User: A histidine ends the chain of TnpV, a protein from Bacillota, and sits beside a mostly helical patch. I have a nanobody design against that site.

Target: MSEETLFEKLGVKYIEKDGIFYPLITLGGEENSTDVGKYGRMWMDYIQKEYPQRYRSLVRFGKLHDKATKVNEVAYELLEDIENEWLRKHKPKQSNSFVEMYQLRTQARMIAEEVVLHDVVNCFH

Starting nanobody: QVQLQESGGGLVQPGGSLRLSCAASGTISRFYNAGWYRQAPGKERELVASIIYKGFADYAESVEGRFTISRDNVKNTLYLQMNSLKPEDTAMYYCRDSYTGSWGQGTQVTVSS

Here is the predicted structure of the unmutated complex.
Amino acid sequence: MSEETLFEKLGVKYIEKDGIFYPLITLGGEENSTDVGKYGRMWMDYIQKEYPQRYRSLVRFGKLHDKATKVNEVAYELLEDIENEWLRKHKPKQSNSFVEMYQLRTQARMIAEEVVLHDVVNCFH
Amino acid sequence: QVQLQESGGGLVQPGGSLRLSCAASGTISRFYNAGWYRQAPGKERELVASIIYKGFADYAESVEGRFTISRDNVKNTLYLQMNSLKPEDTAMYYCRDSYTGSWGQGTQVTVSS
Repeated sequence: MSEETLFEKLGVKYIEKDGIFYPLITLGGEENSTDVGKYGRMWMDYIQKEYPQRYRSLVRFGKLHDKATKVNEVAYELLEDIENEWLRKHKPKQSNSFVEMYQLRTQARMIAEEVVLHDVVNCFH
Repeated sequence: QVQLQESGGGLVQPGGSLRLSCAASGTISRFYNAGWYRQAPGKERELVASIIYKGFADYAESVEGRFTISRDNVKNTLYLQMNSLKPEDTAMYYCRDSYTGSWGQGTQVTVSS
């Protein structure tokens, strides 16, 4: 048993089952939380429910987590861009009001997330 | 519905190039998830290219390597650069924004000697 697998060098966690060490690189909730991100996990749920043949293909060829990570990256890029555009167009009436800024940022996030879920996350990839 | 307006079509010789544009009026359509479709006489409308923001662009096999979809966030405009045009590319071209489900009226592309 090698102590220096590629997966160990990448910091991949292992589990032991029947005396065999398996890399914990797929399907786990903690792995989803750390490796693919929030929108990546939401997308995997979406594709599994709506396009199960695509989901099985991605799992079979070992591409599911790579694609989910990309979906998460694109989702956050779009989220931040929409939030920033909203905040450029909607300024507080009182320039130093913490309450107004908090309300604007919260509204920007809500609007941006609705778009991101519709246009990126809940889509075929 | 006339919220989307395609332009840039025309008559071109085989091997030529055209750049189609799709503009959205107002603030509803943003082309974050959008595509170009085409319909030749007697055929069904087919997807030519689609784009999701900065991360994903997909193309029909018949146009791969020749067409490029892109989006200009500042101008809120969707583009289709068409190179190495063939007579088989002759069709009415439509843009679509997924968020609104809106279609444009189309722009004719004709590839002929």

How do they meet?

Advisor: Every structure and binding effect here comes from computational prediction, with nothing measured. Numbering runs sequentially along each chain, without an antibody scheme.

In the binder's CDR1, R30 pairs with target E85, while Y32 and N33 meet target D119. In CDR2, Y53 and F56 lie along a target helix, with F56 also reaching that last histidine, H125. CDR3 contributes Y99. This design is our reference until another improves on it.

User: What happens with Y32->I and Y99->N in the binder?

Advisor: The predicted effect is strongly negative. In the reference, Y32 rests on target L78, I82, V115 and D119, and Y99 on target H118 and D119. With both rings gone, the binder cannot be placed reliably, and neither change can be singled out.

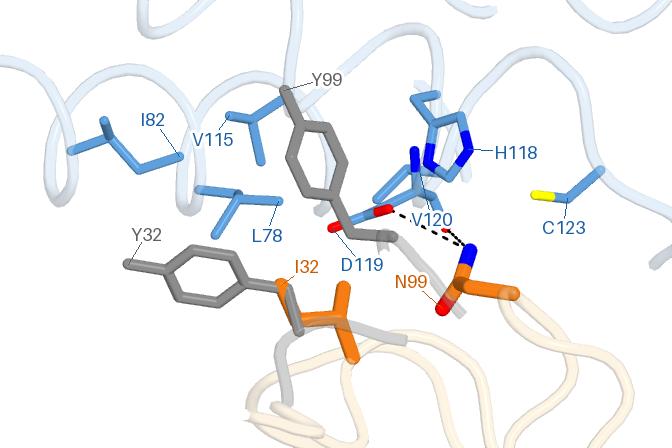
Y32->I and Y99->N near target L78, I82, H118 and D119, with old side chains gray, new ones orange and target residues blue. Here and below, any dashes link polar atoms that lie close in one sampled model; the text goes by what most predictions agree on, which may be fewer bonds.

User: And F56->L?

Advisor: This design is predicted to bind much worse. F56 lies against target K70, V71, V74 and H125, whereas the leucine version has no dependable pose. Leucine is still hydrophobic, so the ring's breadth may be what matters.

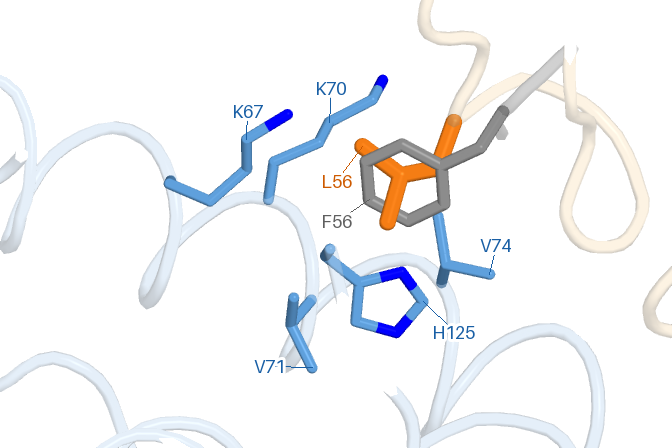
F56->L beside target K70, V71, V74 and H125.

User: What about G55->Y with Y99->D?

Advisor: The pair is expected to hurt badly. G55 only grazes target K70 and V74, and Y99 leans on target H118 and D119. The new design's placement is uncertain, so crowding in CDR2 and repulsion from target D119 are only possible causes.

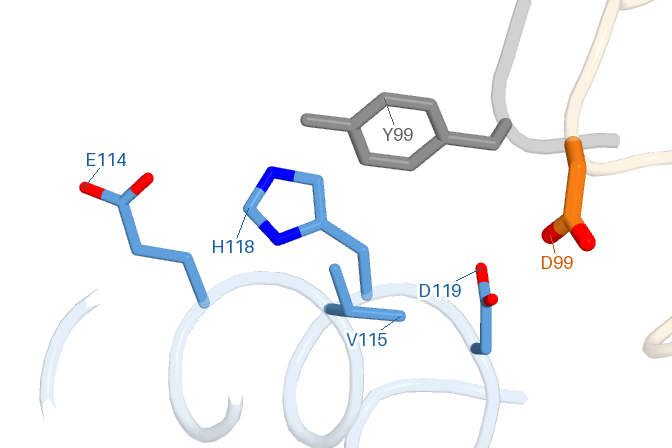
Y99->D near target E114, H118 and D119.

User: How does D58->G fare?

Advisor: It is predicted to be damaging. Neither the aspartate nor the glycine holds a consistent target contact from this CDR2 position, so the contacts leave the result unexplained.

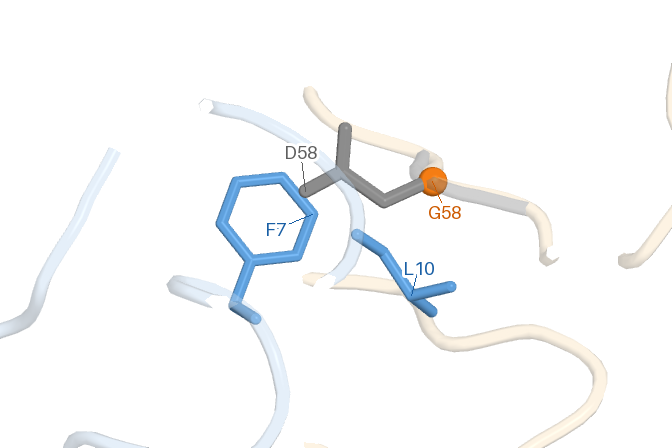
D58->G with target F7 and L10, the old binder overlaid on the new pose.

User: What does Y32->R do?

Advisor: Its predicted effect is positive, and this design becomes the reference. Arginine gives up the tyrosine's hydrophobic contacts and just brushes target D119, but the binder shifts. Its framework L47 now meets target F124, and its K54 and D58 form salt bridges with target E77 and K67 respectively, although F56 leaves target V71. The benefit probably comes from this new seating.

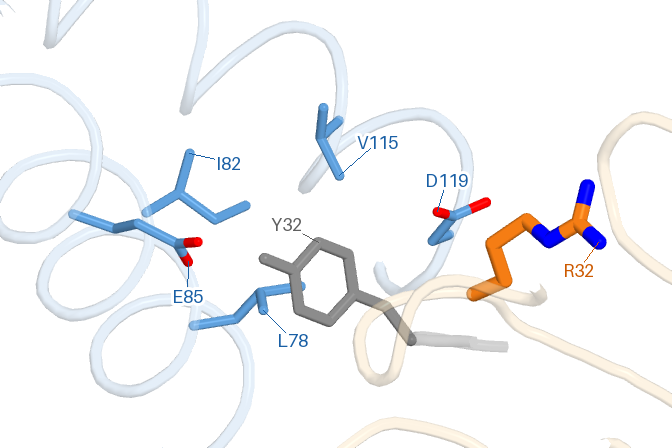
Y32->R among target L78, I82, V115 and D119.

User: From there, what about R32->S?

Advisor: That is expected to hurt. Both side chains merely skim target D119, but binder Y99 loses a hydrogen bond to that residue, suggesting an indirect cost. R32 stays.

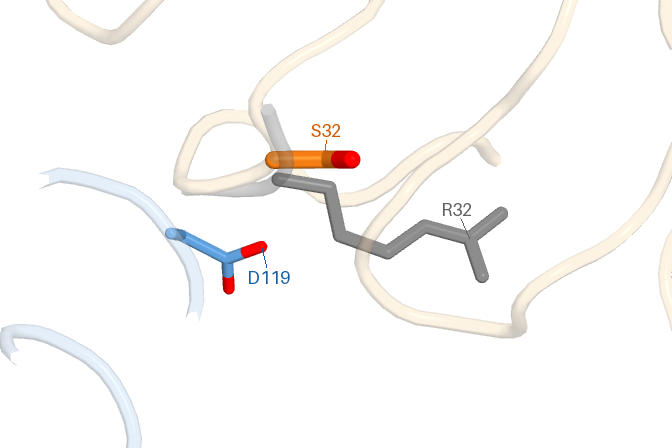
R32->S next to target D119.

User: And Y99->D by itself?

Advisor: The design is predicted to bind worse. Y99 covers target H118 and D119 and hydrogen-bonds to the latter. Aspartate instead brings a negative charge close to that carboxylate, which likely repels it. Binder S98 also loses its bond to target D119, though binder Y59 gains a backbone hydrogen bond to target R54.

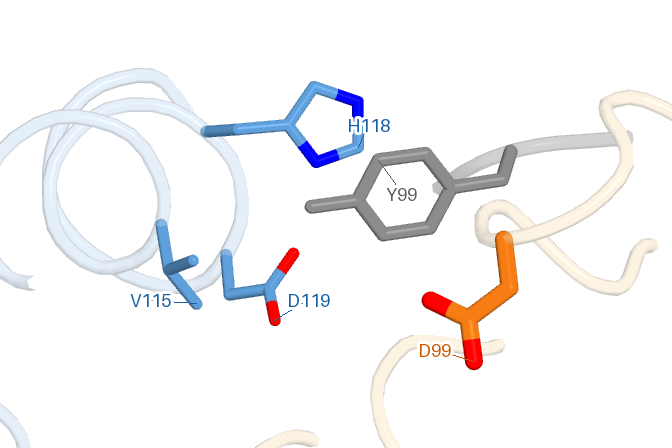
Y99->D beside target V115, H118 and D119.

User: Suppose Y59->L comes with Y99->F.

Advisor: The predicted effect is negative. Binder position 59 stays at the fringe of target R54 and loses a faint touch on target F124. F99, lacking the hydroxyl, keeps none of the tyrosine's steady contacts. A new salt bridge from binder E61 to target R54 apparently fails to compensate, and either change could carry the cost.

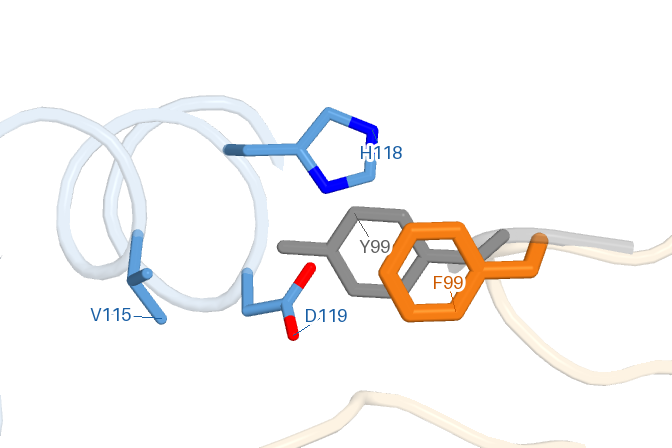
Y99->F near target V115, H118 and D119.

User: What about Y53->F in CDR2?

Advisor: It is predicted to be highly damaging. The ring still sits on target V74, E77 and L78, but its hydrogen bond and packing with target D81 disappear, as does the bond from binder S98 to target D119. Only a hydroxyl is removed, which suggests that this polar link helps position the whole binder.

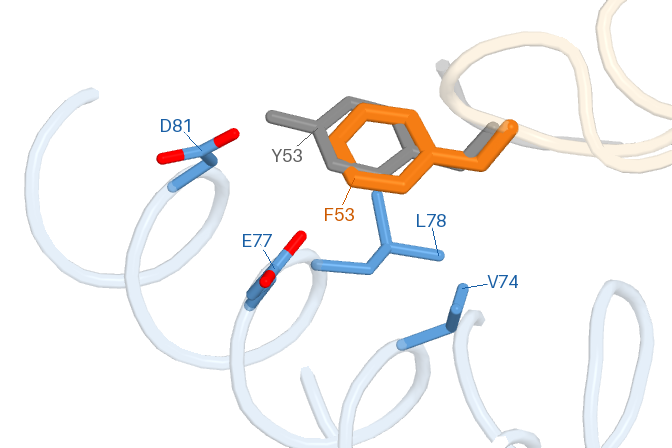
Y53->F against target V74, E77, L78 and D81.

User: How about D58->Q?

Advisor: This one is predicted to bind far worse. In the current reference, D58 forms salt bridges with target R54 and K67, nestles against target F124 and H125, and hydrogen-bonds to that histidine. With glutamine, no trustworthy pose emerges. A longer, neutral amide can hydrogen-bond, but presumably cannot replace an acid between two positive charges.

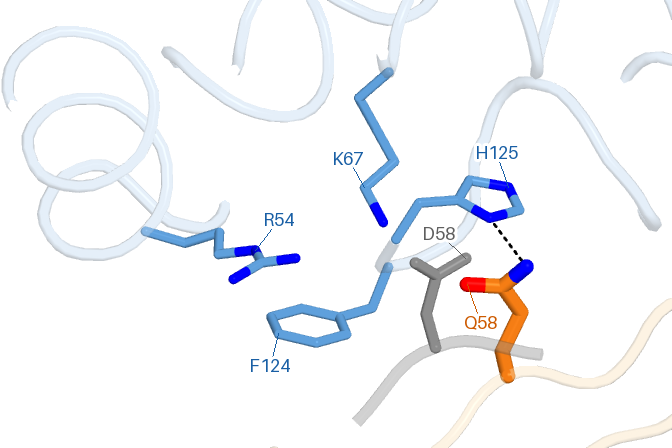
D58->Q among target R54, K67, F124 and H125.

User: And F31->Y in CDR1?

Advisor: The change is expected to help, and it joins R32 in the reference. F31 touches target L78, I82 and E85. Tyrosine keeps the first two contacts and hydrogen-bonds to the glutamate, plausibly suiting a greasy patch with an acidic rim. Binder N33 also gains a backbone hydrogen bond to target D119, while Y99 slips off that residue.

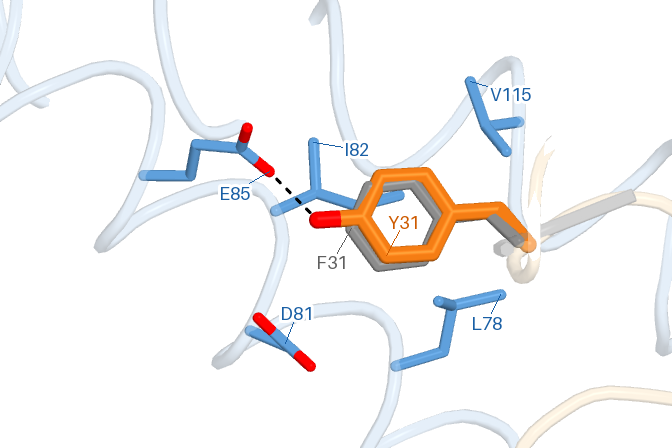
F31->Y beside target L78, I82 and E85.

User: What if R32->S and D58->G are combined?

Advisor: Together they have a strongly negative predicted effect. R32 rests on target D119 in the reference, and D58 engages target K67, F124 and H125. The new design cannot be positioned with confidence. Each change is unfavorable alone in an earlier design, so both may contribute.

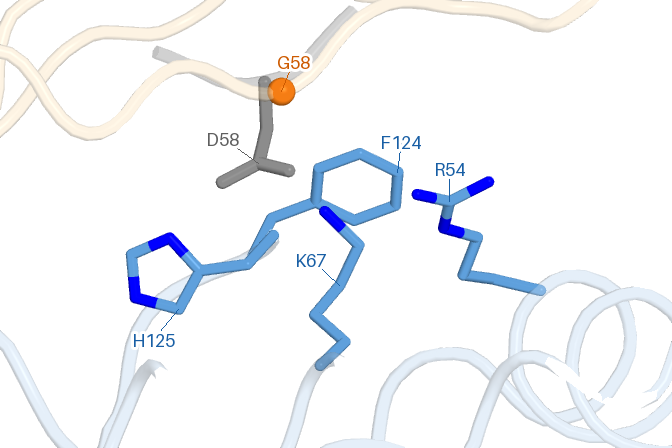
D58->G near target R54, K67, F124 and H125.

User: How does F56->L do on this reference?

Advisor: Again it is expected to hurt greatly. Phenylalanine spans target K70 and V74, while leucine reaches only the lysine. That supports the idea that this stretch of helix needs a broad ring to cover it.

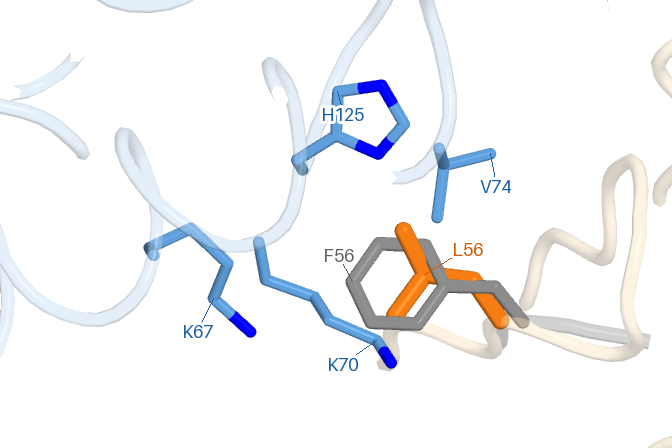
F56->L alongside target K67, K70, V74 and H125.

User: What comes of I52->A with Y99->M?

Advisor: The pair is predicted to be advantageous, and both changes enter the reference. In CDR2, I52 presses on target V74, V120 and H125, whereas alanine only grazes target D119 and H125. Position 99 has no lasting contact before or after. Meanwhile, binder R32 gains a salt bridge with target D119, and binder F56 and D58 settle against target V71 and K67 respectively. A smaller residue at 52 may let its neighbors fit closer, but neither change is tested alone.

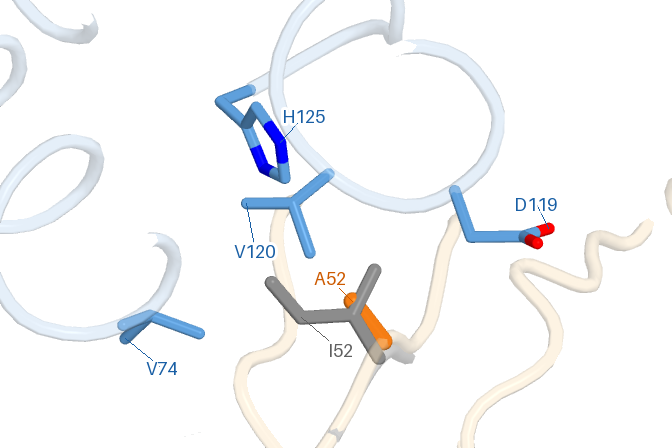
I52->A near target V74, D119, V120 and H125.

User: And R30->V with Y53->I?

Advisor: That design is predicted to bind much worse. Valine loses R30's salt bridges to target D81 and E85. Isoleucine retains only target L78 from the tyrosine's footprint, with no hydrogen bond to D81. Binder K54 switches from target E77 to D81, N33 loses its backbone bond to target D119, and D58 packs less against target K67. Both changes remove partners for the acidic helix, so they may share the cost.

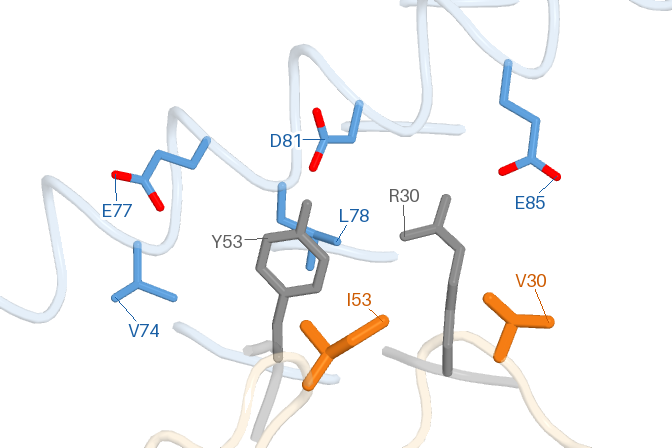
R30->V and Y53->I along target V74, L78, D81 and E85.

User: What about R30->Y alone?

Advisor: It is predicted to be tolerated, with no clear difference, so the reference keeps R30. Tyrosine trades the salt bridges to target D81 and E85 for packing and a hydrogen bond at D81, apparently an even exchange.

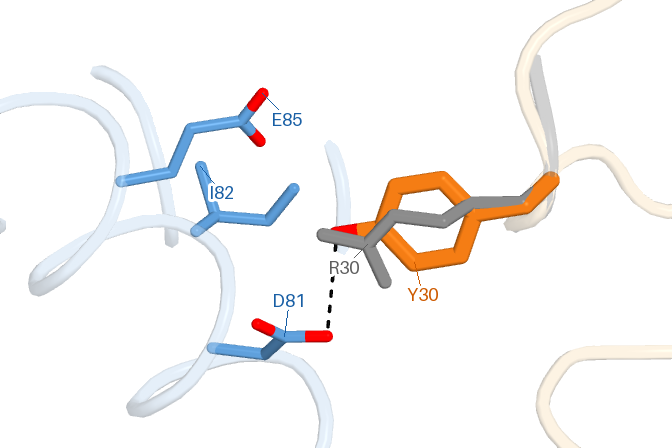
R30->Y beside target D81, I82 and E85.

User: How do R30->K and D58->I fare together?

Advisor: They are predicted to be severely damaging, and the pose becomes uncertain. Lysine preserves the charge that faces target D81 and E85. Isoleucine cannot reproduce D58's salt bridges to target R54 and K67 or its hydrogen bond to target H125. Given D58->Q, losing the acid is the likelier cause, though this pair does not isolate it.

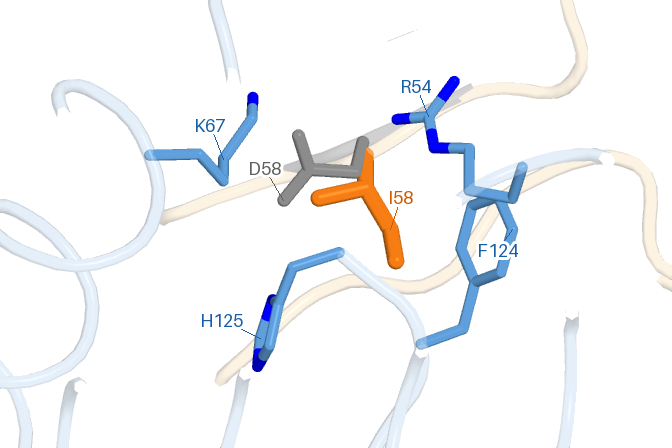
D58->I near target R54, K67, F124 and H125, the variant overlaid on the earlier pose.

User: What happens with Y31->E and R32->L?

Advisor: The predicted effect is negative. Y31 lies on target L78, I82 and V115, a nonpolar patch that glutamate fails to engage. Leucine touches target D119 but cannot form the arginine's salt bridge. Binder R30 also loses both of its bridges, so the pair seems to loosen CDR1 broadly.

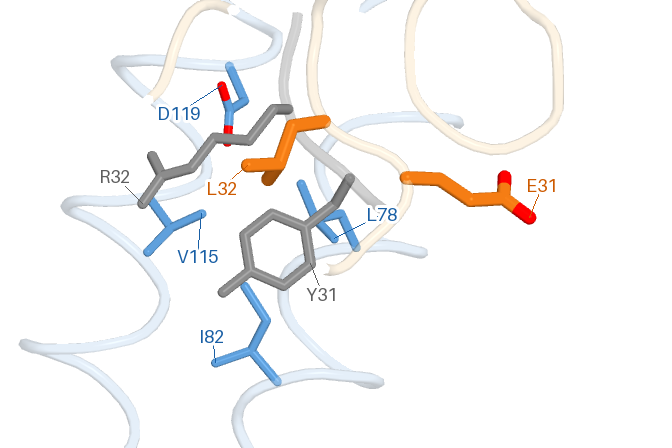
Y31->E and R32->L near target L78, I82, V115 and D119.

User: And R32->S with N33->A?

Advisor: The predicted effect is about neutral, and the reference stands. Serine gives up the salt bridge to target D119. Alanine keeps its backbone bond and packing there, but loses the asparagine's bond to that residue's backbone and its contact with target C123. Binder Y31 trades target V115 for a hydrogen bond to E85. These contacts do not clearly explain why the pair is tolerated when R32->S alone is unfavorable earlier.

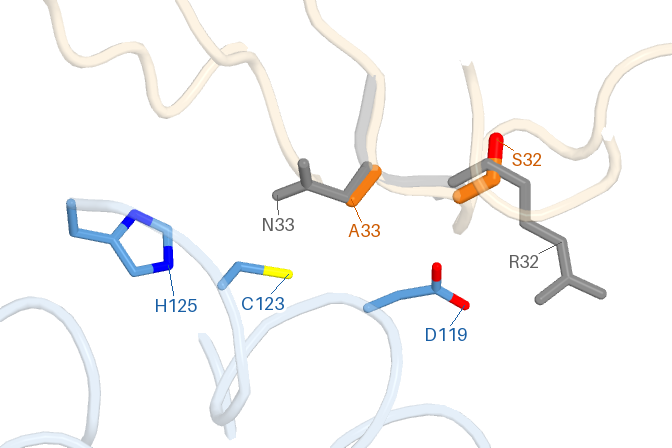
R32->S and N33->A beside target D119, C123 and H125.

User: Which design comes out best overall?

Advisor: The one carrying F31->Y, Y32->R, I52->A and Y99->M. It is predicted to bind far better than the start, and its interface is modelled with confidence.

Final nanobody: QVQLQESGGGLVQPGGSLRLSCAASGTISRYRNAGWYRQAPGKERELVASIAYKGFADYAESVEGRFTISRDNVKNTLYLQMNSLKPEDTAMYYCRDSMTGSWGQGTQVTVSS

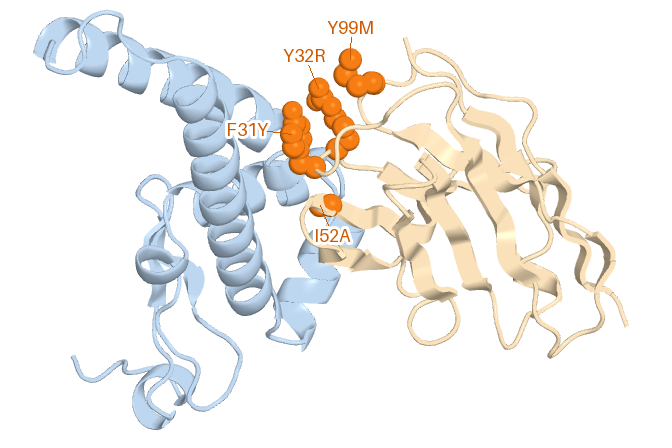
The whole final complex, with the target pale blue, the binder pale orange and side chains that differ from the start as orange spheres.

User: So what does this target want from a binder?

Advisor: The predictions favor an interface built on three CDR2 residues. Position 53 needs a tyrosine, with its ring on target V74, E77 and L78 and its hydroxyl at target D81. Position 56 favors phenylalanine across target K70, V71 and V74. Position 58 calls for aspartate between target R54 and K67, beside the terminal H125. Even conservative replacements at these positions carry large predicted costs.

In CDR1, the predictions favor tyrosine at 31 over target L78 and I82, and arginine at 32 near target D119, although serine there is tolerated alongside A33. Position 30 accepts arginine or tyrosine, both able to bond with target D81. Alanine at 52 and methionine at 99 are supported only as a pair.

The changes to avoid are those that shrink the CDR2 rings, remove Y53's hydroxyl, take away D58's charge or put an acid at binder position 99, next to target D119.